# Editing an antibody Fv against a DUF2325 domain-containing protein

The target is a DUF2325 domain-containing protein from Nitrospinota.

Target sequence: MSVAIIGGLDRLKRSYERECRNRGFDARVFSQRIPNMARRMDGVNRILIFTGTVAHPMVTEAVRVAKENNIPVDRCHSSSISALKRCLSGLI

Starting Fv, with VH and VL each numbered sequentially: VH: QVQLLQGGAGLLKPSETLSLTCAVYGGSVNDYFLSWIRQPPGKGLEWIGEIFDGIVISYNPSLESRISISVDTSKNQVFLRVRFVTAADTAVYFCSGLYYSGPYQIKDDIWGQGTMVTVSS VL: DIVMTQSPLSLPVTPGEPASISCRSSQSLLDNDGVSFLVWYLQKPGQAPHLLIYLASNRFSGVPGRFSGSGSGTDFTLKISRVEVEDVGVYYCMQLLQGPYTFGQGTKLEIK

In silico complex, binder last:
Amino acid sequence: MSVAIIGGLDRLKRSYERECRNRGFDARVFSQRIPNMARRMDGVNRILIFTGTVAHPMVTEAVRVAKENNIPVDRCHSSSISALKRCLSGLI
Amino acid sequence: QVQLLQGGAGLLKPSETLSLTCAVYGGSVNDYFLSWIRQPPGKGLEWIGEIFDGIVISYNPSLESRISISVDTSKNQVFLRVRFVTAADTAVYFCSGLYYSGPYQIKDDIWGQGTMVTVSS
Amino acid sequence: DIVMTQSPLSLPVTPGEPASISCRSSQSLLDNDGVSFLVWYLQKPGQAPHLLIYLASNRFSGVPGRFSGSGSGTDFTLKISRVEVEDVGVYYCMQLLQGPYTFGQGTKLEIK
């Protein structure tokens, strides 16, 4: 199962990827806006938004991708590893 | 031209639930980053929370345990509920919306007229 | 939370003179593209606020050219090149980088 993580802290990107991998998720982390995020989300099964560390352009792109591809969107209030663990447990 | 029209009368007793509506005319409620913002009499602005396309983006942590923001797409409306109100919740409540035409380009800035909410003591 | 601090809080001006309002954030408002997520609002007496400047320096559509924003990161300035009577009200800076979004305290611009 592939999850796109939208937002969070750059310095924690590898930690987010590791935590997802430990739970059987293949993570794609977008801690910053980049061109063509939609193409980088091909094959994603879930979108998880760290709402406390995301700006409007990132939200707009993620929601557009979700609608076009019928991908569930979940939100996570904090971008800490502890919060990610809780949010990932809710996806199972 | 898109407009926000607020509904509701705002006289409440302590412990009641505040319920406000904001109707979107001339556009879709799901296309705007919609916020609720309040202003106590004679004081500054306080952001309450934001919703986009039916997804709550965040709430002000100081209020989070008592508030909810939701959208009814069929009515093209956004709602604010504040539970267990006190006199400290007395304020003018605004709904506002931002519409982006590109990642760094704002096309619309729209505001409701404001709803005065008074909580008696 | 990102704290936004404005100065001055009260700004009496004579029509035709320039005005300048400072806003400082407790954390950088920059994204990786070097864009500062800082907006300026004006609230005229008895009205809802309306957007003047977004992303620190972009003037919103319909806003007079006498308004300009500058600054980056943590220090921002709104300038009015020549104040007009219609410019009275309370000016707020606000950060939109991350929730909870936070306002400055407001700067009340008055004619005197």

All structures and binding changes here are computed predictions, not experimental observations.

## Trial 1

We begin with VH Ile57Thr/VH Pro103Met/VL Asn32Ser. In CDR-H2, Ile57 packs against target Val59 and hydrogen-bonds through its backbone to Thr51. Pro103 in CDR-H3 rests on target Arg33, and Asn32 in CDR-L1 hydrogen-bonds to target Gln32.

Adding these edits should tighten binding, making this the best design so far. Thr57 hydrogen-bonds to target Arg75, Met103 reaches Pro57 as well as Arg33, and Ser32 bonds to the Arg33 backbone. Methionine's longer reach may help, but the credit cannot be divided.

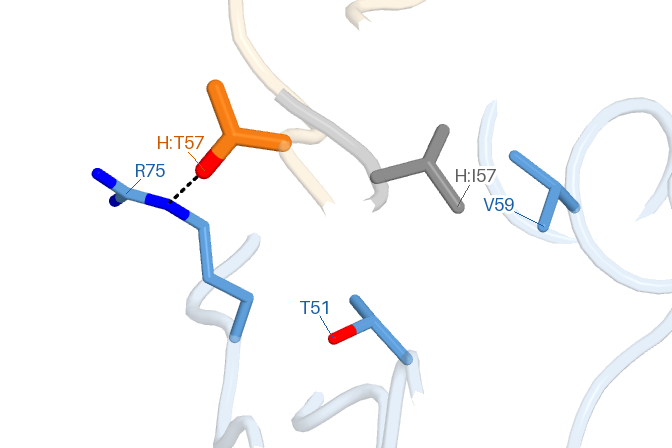
VH Ile57Thr with target Thr51, Val59 and Arg75, showing the old side chain in gray, the new in orange and target residues in blue. The close-ups each come from a single predicted structure, whose polar contacts are dashed; the description keeps to bonds found in a majority of the models.

## Trial 2

Next comes VH Leu98Phe/VL Ser32Glu. Leu98, in CDR-H3, only grazes target His56, while Ser32 contacts target Gln32 and the Arg33 backbone.

This variant is predicted to bind worse and is dropped. Phe98 gains no contact, and Glu32 stays against Gln32 but loses the backbone hydrogen bond. Glutamate cannot donate a bond as serine does, which may matter, though either edit could be responsible.

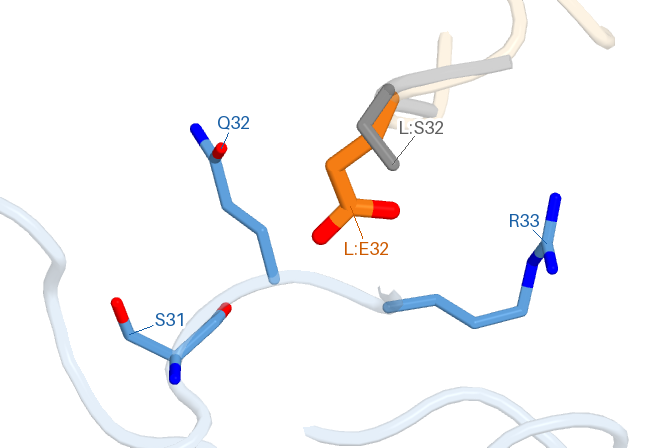
VL Ser32Glu with target Ser31, Gln32 and Arg33.

## Trial 3

VH Phe52Asn/VH Tyr59Leu replaces two CDR-H2 aromatics. Phe52 lies on the target helix across Val59, Thr60 and Val63, and Tyr59 brushes target His77.

With these edits, the binder likely ranks far below the best design so far. No reliable pose emerges. I suspect that a small polar asparagine cannot cover the two valines, but the edits are not separated.

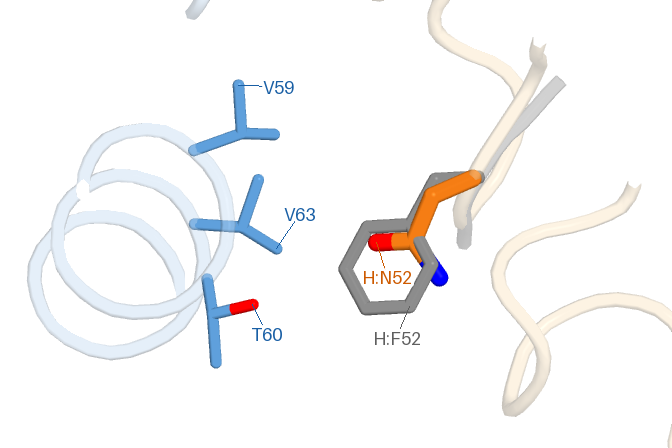
VH Phe52Asn with target Val59, Thr60 and Val63.

## Trial 4

Let's talk about VH Ser58Asp, in CDR-H2, where the serine makes only glancing contact with target Thr51.

It is predicted to hurt binding badly and is discarded. The complex cannot be modelled with confidence, so there are no contacts to read. Possibly a carboxylate is costly to strip of water beside this target loop.

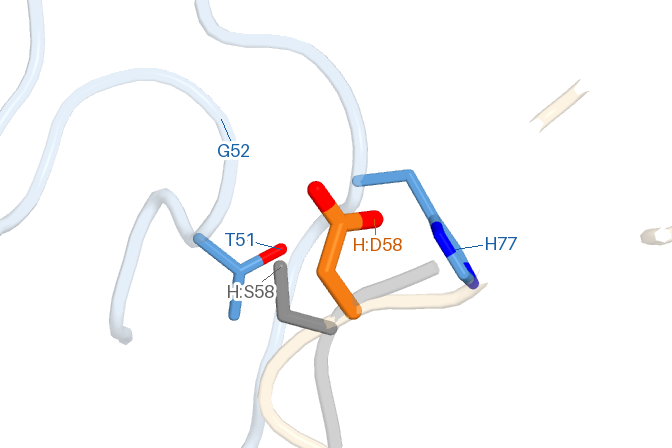
VH Ser58Asp with target Thr51, Gly52 and His77.

## Trial 5

In VH Asp53Phe/VH Ser58Asp/VL Asp33Asn, the same Ser58 edit joins two others. VH Asp53 touches target Val63 and forms a salt bridge with Lys67, while VL Asp33 pairs with target Arg33.

Adding these should weaken binding greatly, so none is kept. Phe53 packs on Val63 and Lys67, Asp58 meets target Gly52, and Asn33 hardly reaches Arg33. Both salt bridges are gone, but Ser58Asp fares very poorly alone, so their worth remains unclear.

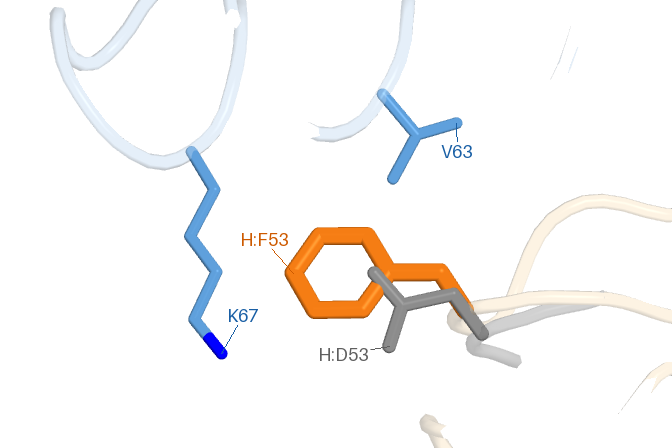
VH Asp53Phe with target Val63 and Lys67.

## Trial 6

VH Val56Leu lengthens a CDR-H2 side chain that sits against target Ile49, on a strand, and Val59, on the helix.

The variant is expected to bind better and becomes the best design so far. Leu56 keeps Ile49 and trades Val59 for Thr51. Its extra carbon presumably fills this largely nonpolar spot more snugly.

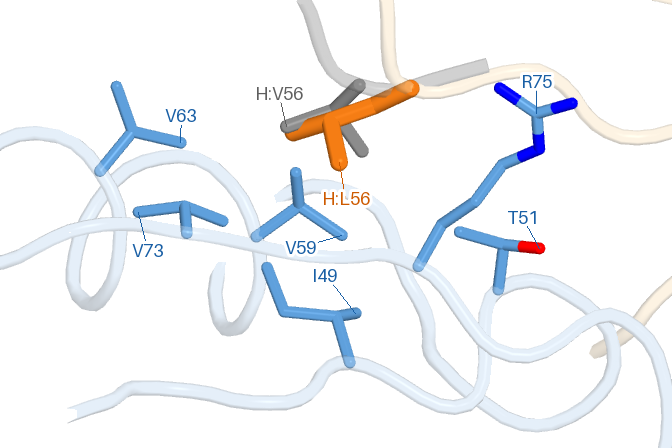
VH Val56Leu with target Ile49, Thr51, Val59, Val63, Val73 and Arg75.

## Trial 7

VH Phe33Gln changes the CDR-H1 ring that packs on target His56, Val59 and Thr60.

With glutamine, the binder likely ranks far below the best design so far. Gln33 hydrogen-bonds to His56 and Thr60 and still touches Val59, but VH Glu50 loses its packing on His56. The new bonds apparently cannot replace a nonpolar ring.

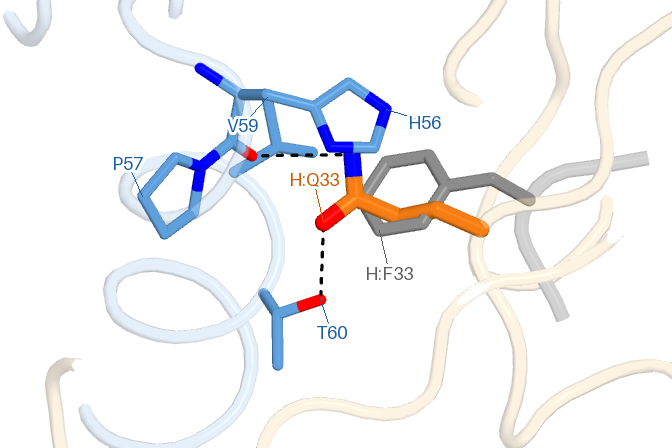
VH Phe33Gln with target His56, Pro57, Val59 and Thr60.

## Trial 8

Now consider VH Phe33Met, which offers the same target patch a flexible, nonpolar side chain.

It is predicted to hurt binding severely, and Phe33 stays. Met33 still touches target His56, Val59 and Thr60, although a backbone bond between VL Gly99 and target Gly52 disappears. The local contacts do not explain the loss; perhaps the ring's flat, rigid shape matters.

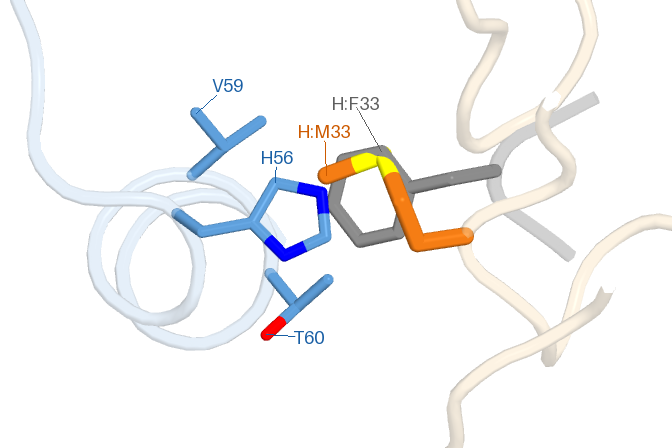
VH Phe33Met with target His56, Val59 and Thr60.

## Trial 9

VL Tyr101Leu alters a CDR-L3 residue that packs on target His56 and hydrogen-bonds to the Val54 backbone.

Adding it should leave binding about the same, and it is not adopted. Leu101 loses the bond and scarcely meets His56, suggesting that the tyrosine's contacts contribute little overall.

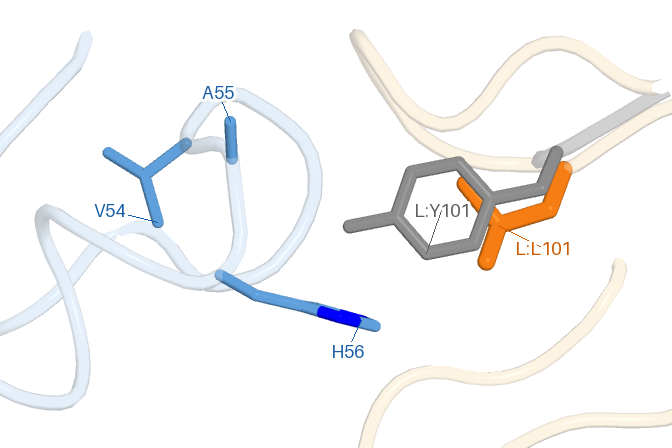
VL Tyr101Leu with target Val54, Ala55 and His56.

## Trial 10

VH Phe33Tyr adds a hydroxyl to the ring facing target His56, Val59 and Thr60.

This variant is predicted to bind far worse and is set aside. Tyr33 keeps the His56 and Val59 packing and gains hydrogen bonds to Thr60 and the His56 backbone. Together with glutamine and methionine, it suggests a site that needs both phenylalanine's shape and its lack of polarity.

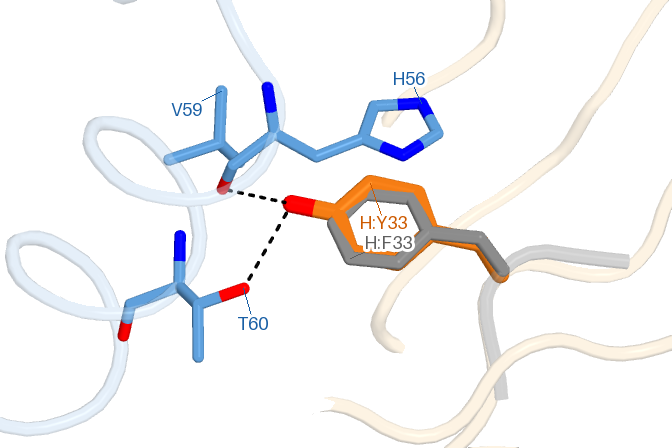
VH Phe33Tyr with target His56, Val59 and Thr60.

## Trial 11

Next is VH Leu98Ile/VH Met103Pro/VL Tyr101Leu. Leu98 skims target His56, Met103 covers target Arg33 and Pro57, and Tyr101 contacts target Val54 and His56.

With these edits, the binder likely ranks alongside the best design so far, which stays unchanged. Ile98 has no lasting contact, Pro103 keeps only Arg33, and Leu101 grazes His56. Restoring proline at no evident cost hints that methionine did not drive the gain in trial 1, though the other edits could mask its effect.

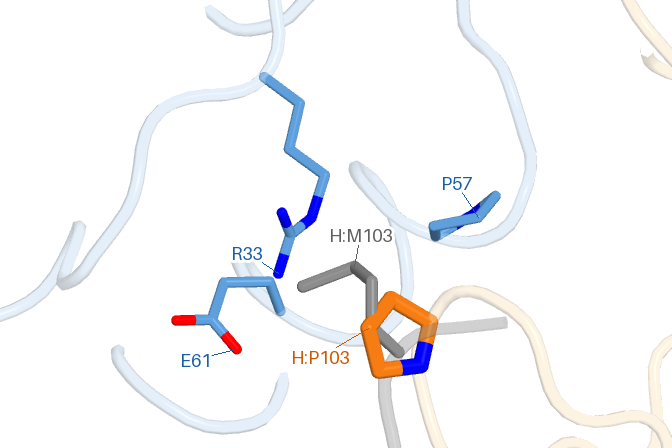
VH Met103Pro with target Arg33, Pro57 and Glu61.

## Trial 12

Let's turn to VH Tyr100Asp, in CDR-H3. The tyrosine both packs against target His56 and hydrogen-bonds to it.

The edit is predicted to hurt binding and is dropped. Asp100 touches His56 and Pro57 and bonds through its backbone to target Thr60, but the His56 hydrogen bond goes, and VH Phe33 and Phe52 both lose Thr60. A short, charged side chain probably covers the histidine less well.

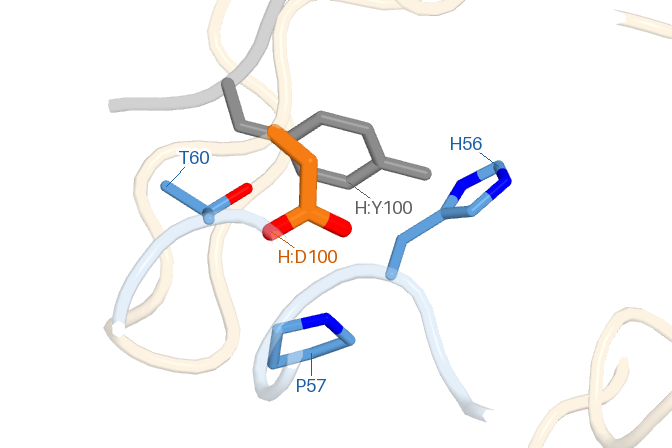
VH Tyr100Asp with target His56, Pro57 and Thr60.

## Trial 13

VH Ser58Arg/VL Ser32Phe enlarges two serines. Ser58 now packs on target Thr51, and Ser32 contacts target Gln32 and the Arg33 backbone.

Adding the pair should weaken binding, so both serines stay. Arg58 bonds to the target's Val54 backbone, while Phe32 packs on Arg33 and Ile34 without serine's hydrogen bond. VH Leu56 loses target Ile49, and VH Thr57 loses a backbone bond to Thr51. Either bulky residue might be disturbing the fit.

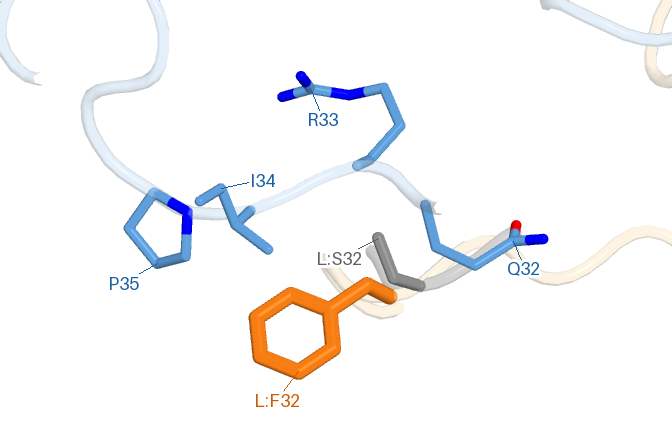
VL Ser32Phe with target Gln32, Arg33, Ile34 and Pro35.

## Trial 14

VH Ser58Asn/VL Phe37Asp changes the serine against target Thr51 and a CDR-L1 ring that packs on target Ala55 and Pro57.

This variant is predicted to bind better and becomes the best design so far. Asn58 hydrogen-bonds to the Thr51 backbone, and Asp37 forms a salt bridge with target Arg33. The pose shifts, with VH Gly54 taking over a backbone bond to target Arg75 from VH Ile55. Both new side chains seem well matched to their partners, but neither is tested alone.

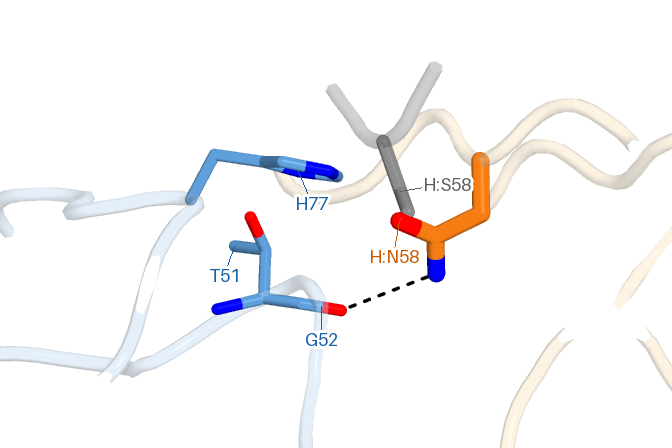
VH Ser58Asn with target Thr51, Gly52 and His77.

## Trial 15

In VH Asn58Asp/VL Val35Ile, Asn58 starts out bonded to the target's Thr51 backbone, while Val35 in CDR-L1 has no consistent contact.

With these edits, the binder likely ranks below the best design so far. Asp58 only brushes target Thr51, Gly52 and His77, Ile35 grazes Arg33, and VH Leu56 loses Thr51. Aspartate lacks asparagine's donor group and adds a charge, making it the likelier cause given trial 4.

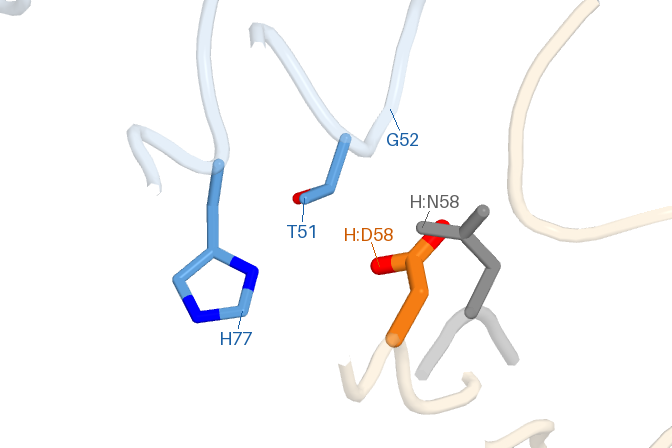
VH Asn58Asp with target Thr51, Gly52 and His77.

## Trial 16

Let's talk about VH Asn30Asp, at a CDR-H1 position with no persistent target contact.

It is predicted to hurt binding and is not kept. Asp30 makes no steady contact either, yet VL Ser32 loses its hydrogen bonds to target Gln32. Nothing local explains this result.

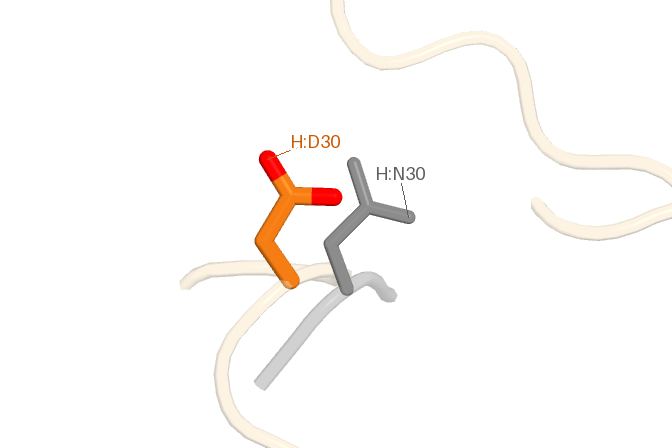
VH Asn30Asp, with no target residue close enough to draw.

## Trial 17

VL Val35Ile now appears alone, enlarging a valine that does not reliably reach the target.

Adding it should make little difference to binding, so valine stays. Ile35 packs on target Arg33 without evident benefit, which points further to Asn58Asp as the problem in trial 15.

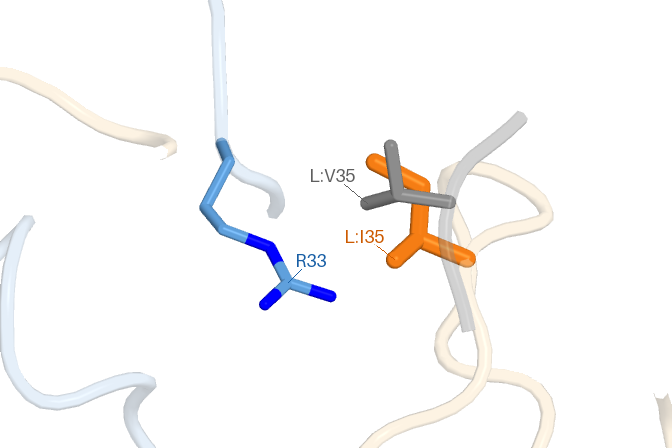
VL Val35Ile with target Arg33.

## The final design

The best overall design comes from trial 14 and carries VH Val56Leu/Ile57Thr/Ser58Asn/Pro103Met and VL Asn32Ser/Phe37Asp. It is predicted to bind far better than the starting Fv, with a confidently modelled interface.

Final sequence: VH: QVQLLQGGAGLLKPSETLSLTCAVYGGSVNDYFLSWIRQPPGKGLEWIGEIFDGILTNYNPSLESRISISVDTSKNQVFLRVRFVTAADTAVYFCSGLYYSGMYQIKDDIWGQGTMVTVSS VL: DIVMTQSPLSLPVTPGEPASISCRSSQSLLDSDGVSDLVWYLQKPGQAPHLLIYLASNRFSGVPGRFSGSGSGTDFTLKISRVEVEDVGVYYCMQLLQGPYTFGQGTKLEIK

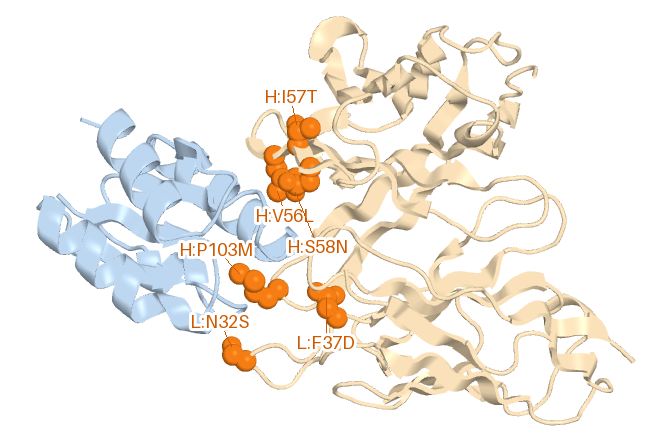
The final complex, with the target pale blue, the binder pale orange and side chains that differ from the start as orange spheres.

## What this target wants

The predictions favor aromatic rings against the target helix at His56, Val59 and Thr60. VH Phe33 is the strictest requirement, VH Tyr100 is preferred over aspartate, and VH Phe52 probably matters too. VH Glu50 adds a hydrogen bond to His56.

Near target Thr51, they favor leucine at VH 56, the only gain traced to a single edit, and a small, neutral hydrogen-bond donor such as asparagine at VH 58.

The best model also pairs acids with the target's basic residues: VL Asp31 and Asp37 with Arg33, and VH Asp53 with Lys67. Beside target Gln32, VL 32 seems to suit a small polar serine. These preferences are less certain, since none is isolated. VL 35 and VL 101 tolerate the changes tried, and VH 103 may too.

The predictions argue against aspartate at VH 30, 58 or 100, and against replacing VH Phe33, even with a residue that makes more hydrogen bonds.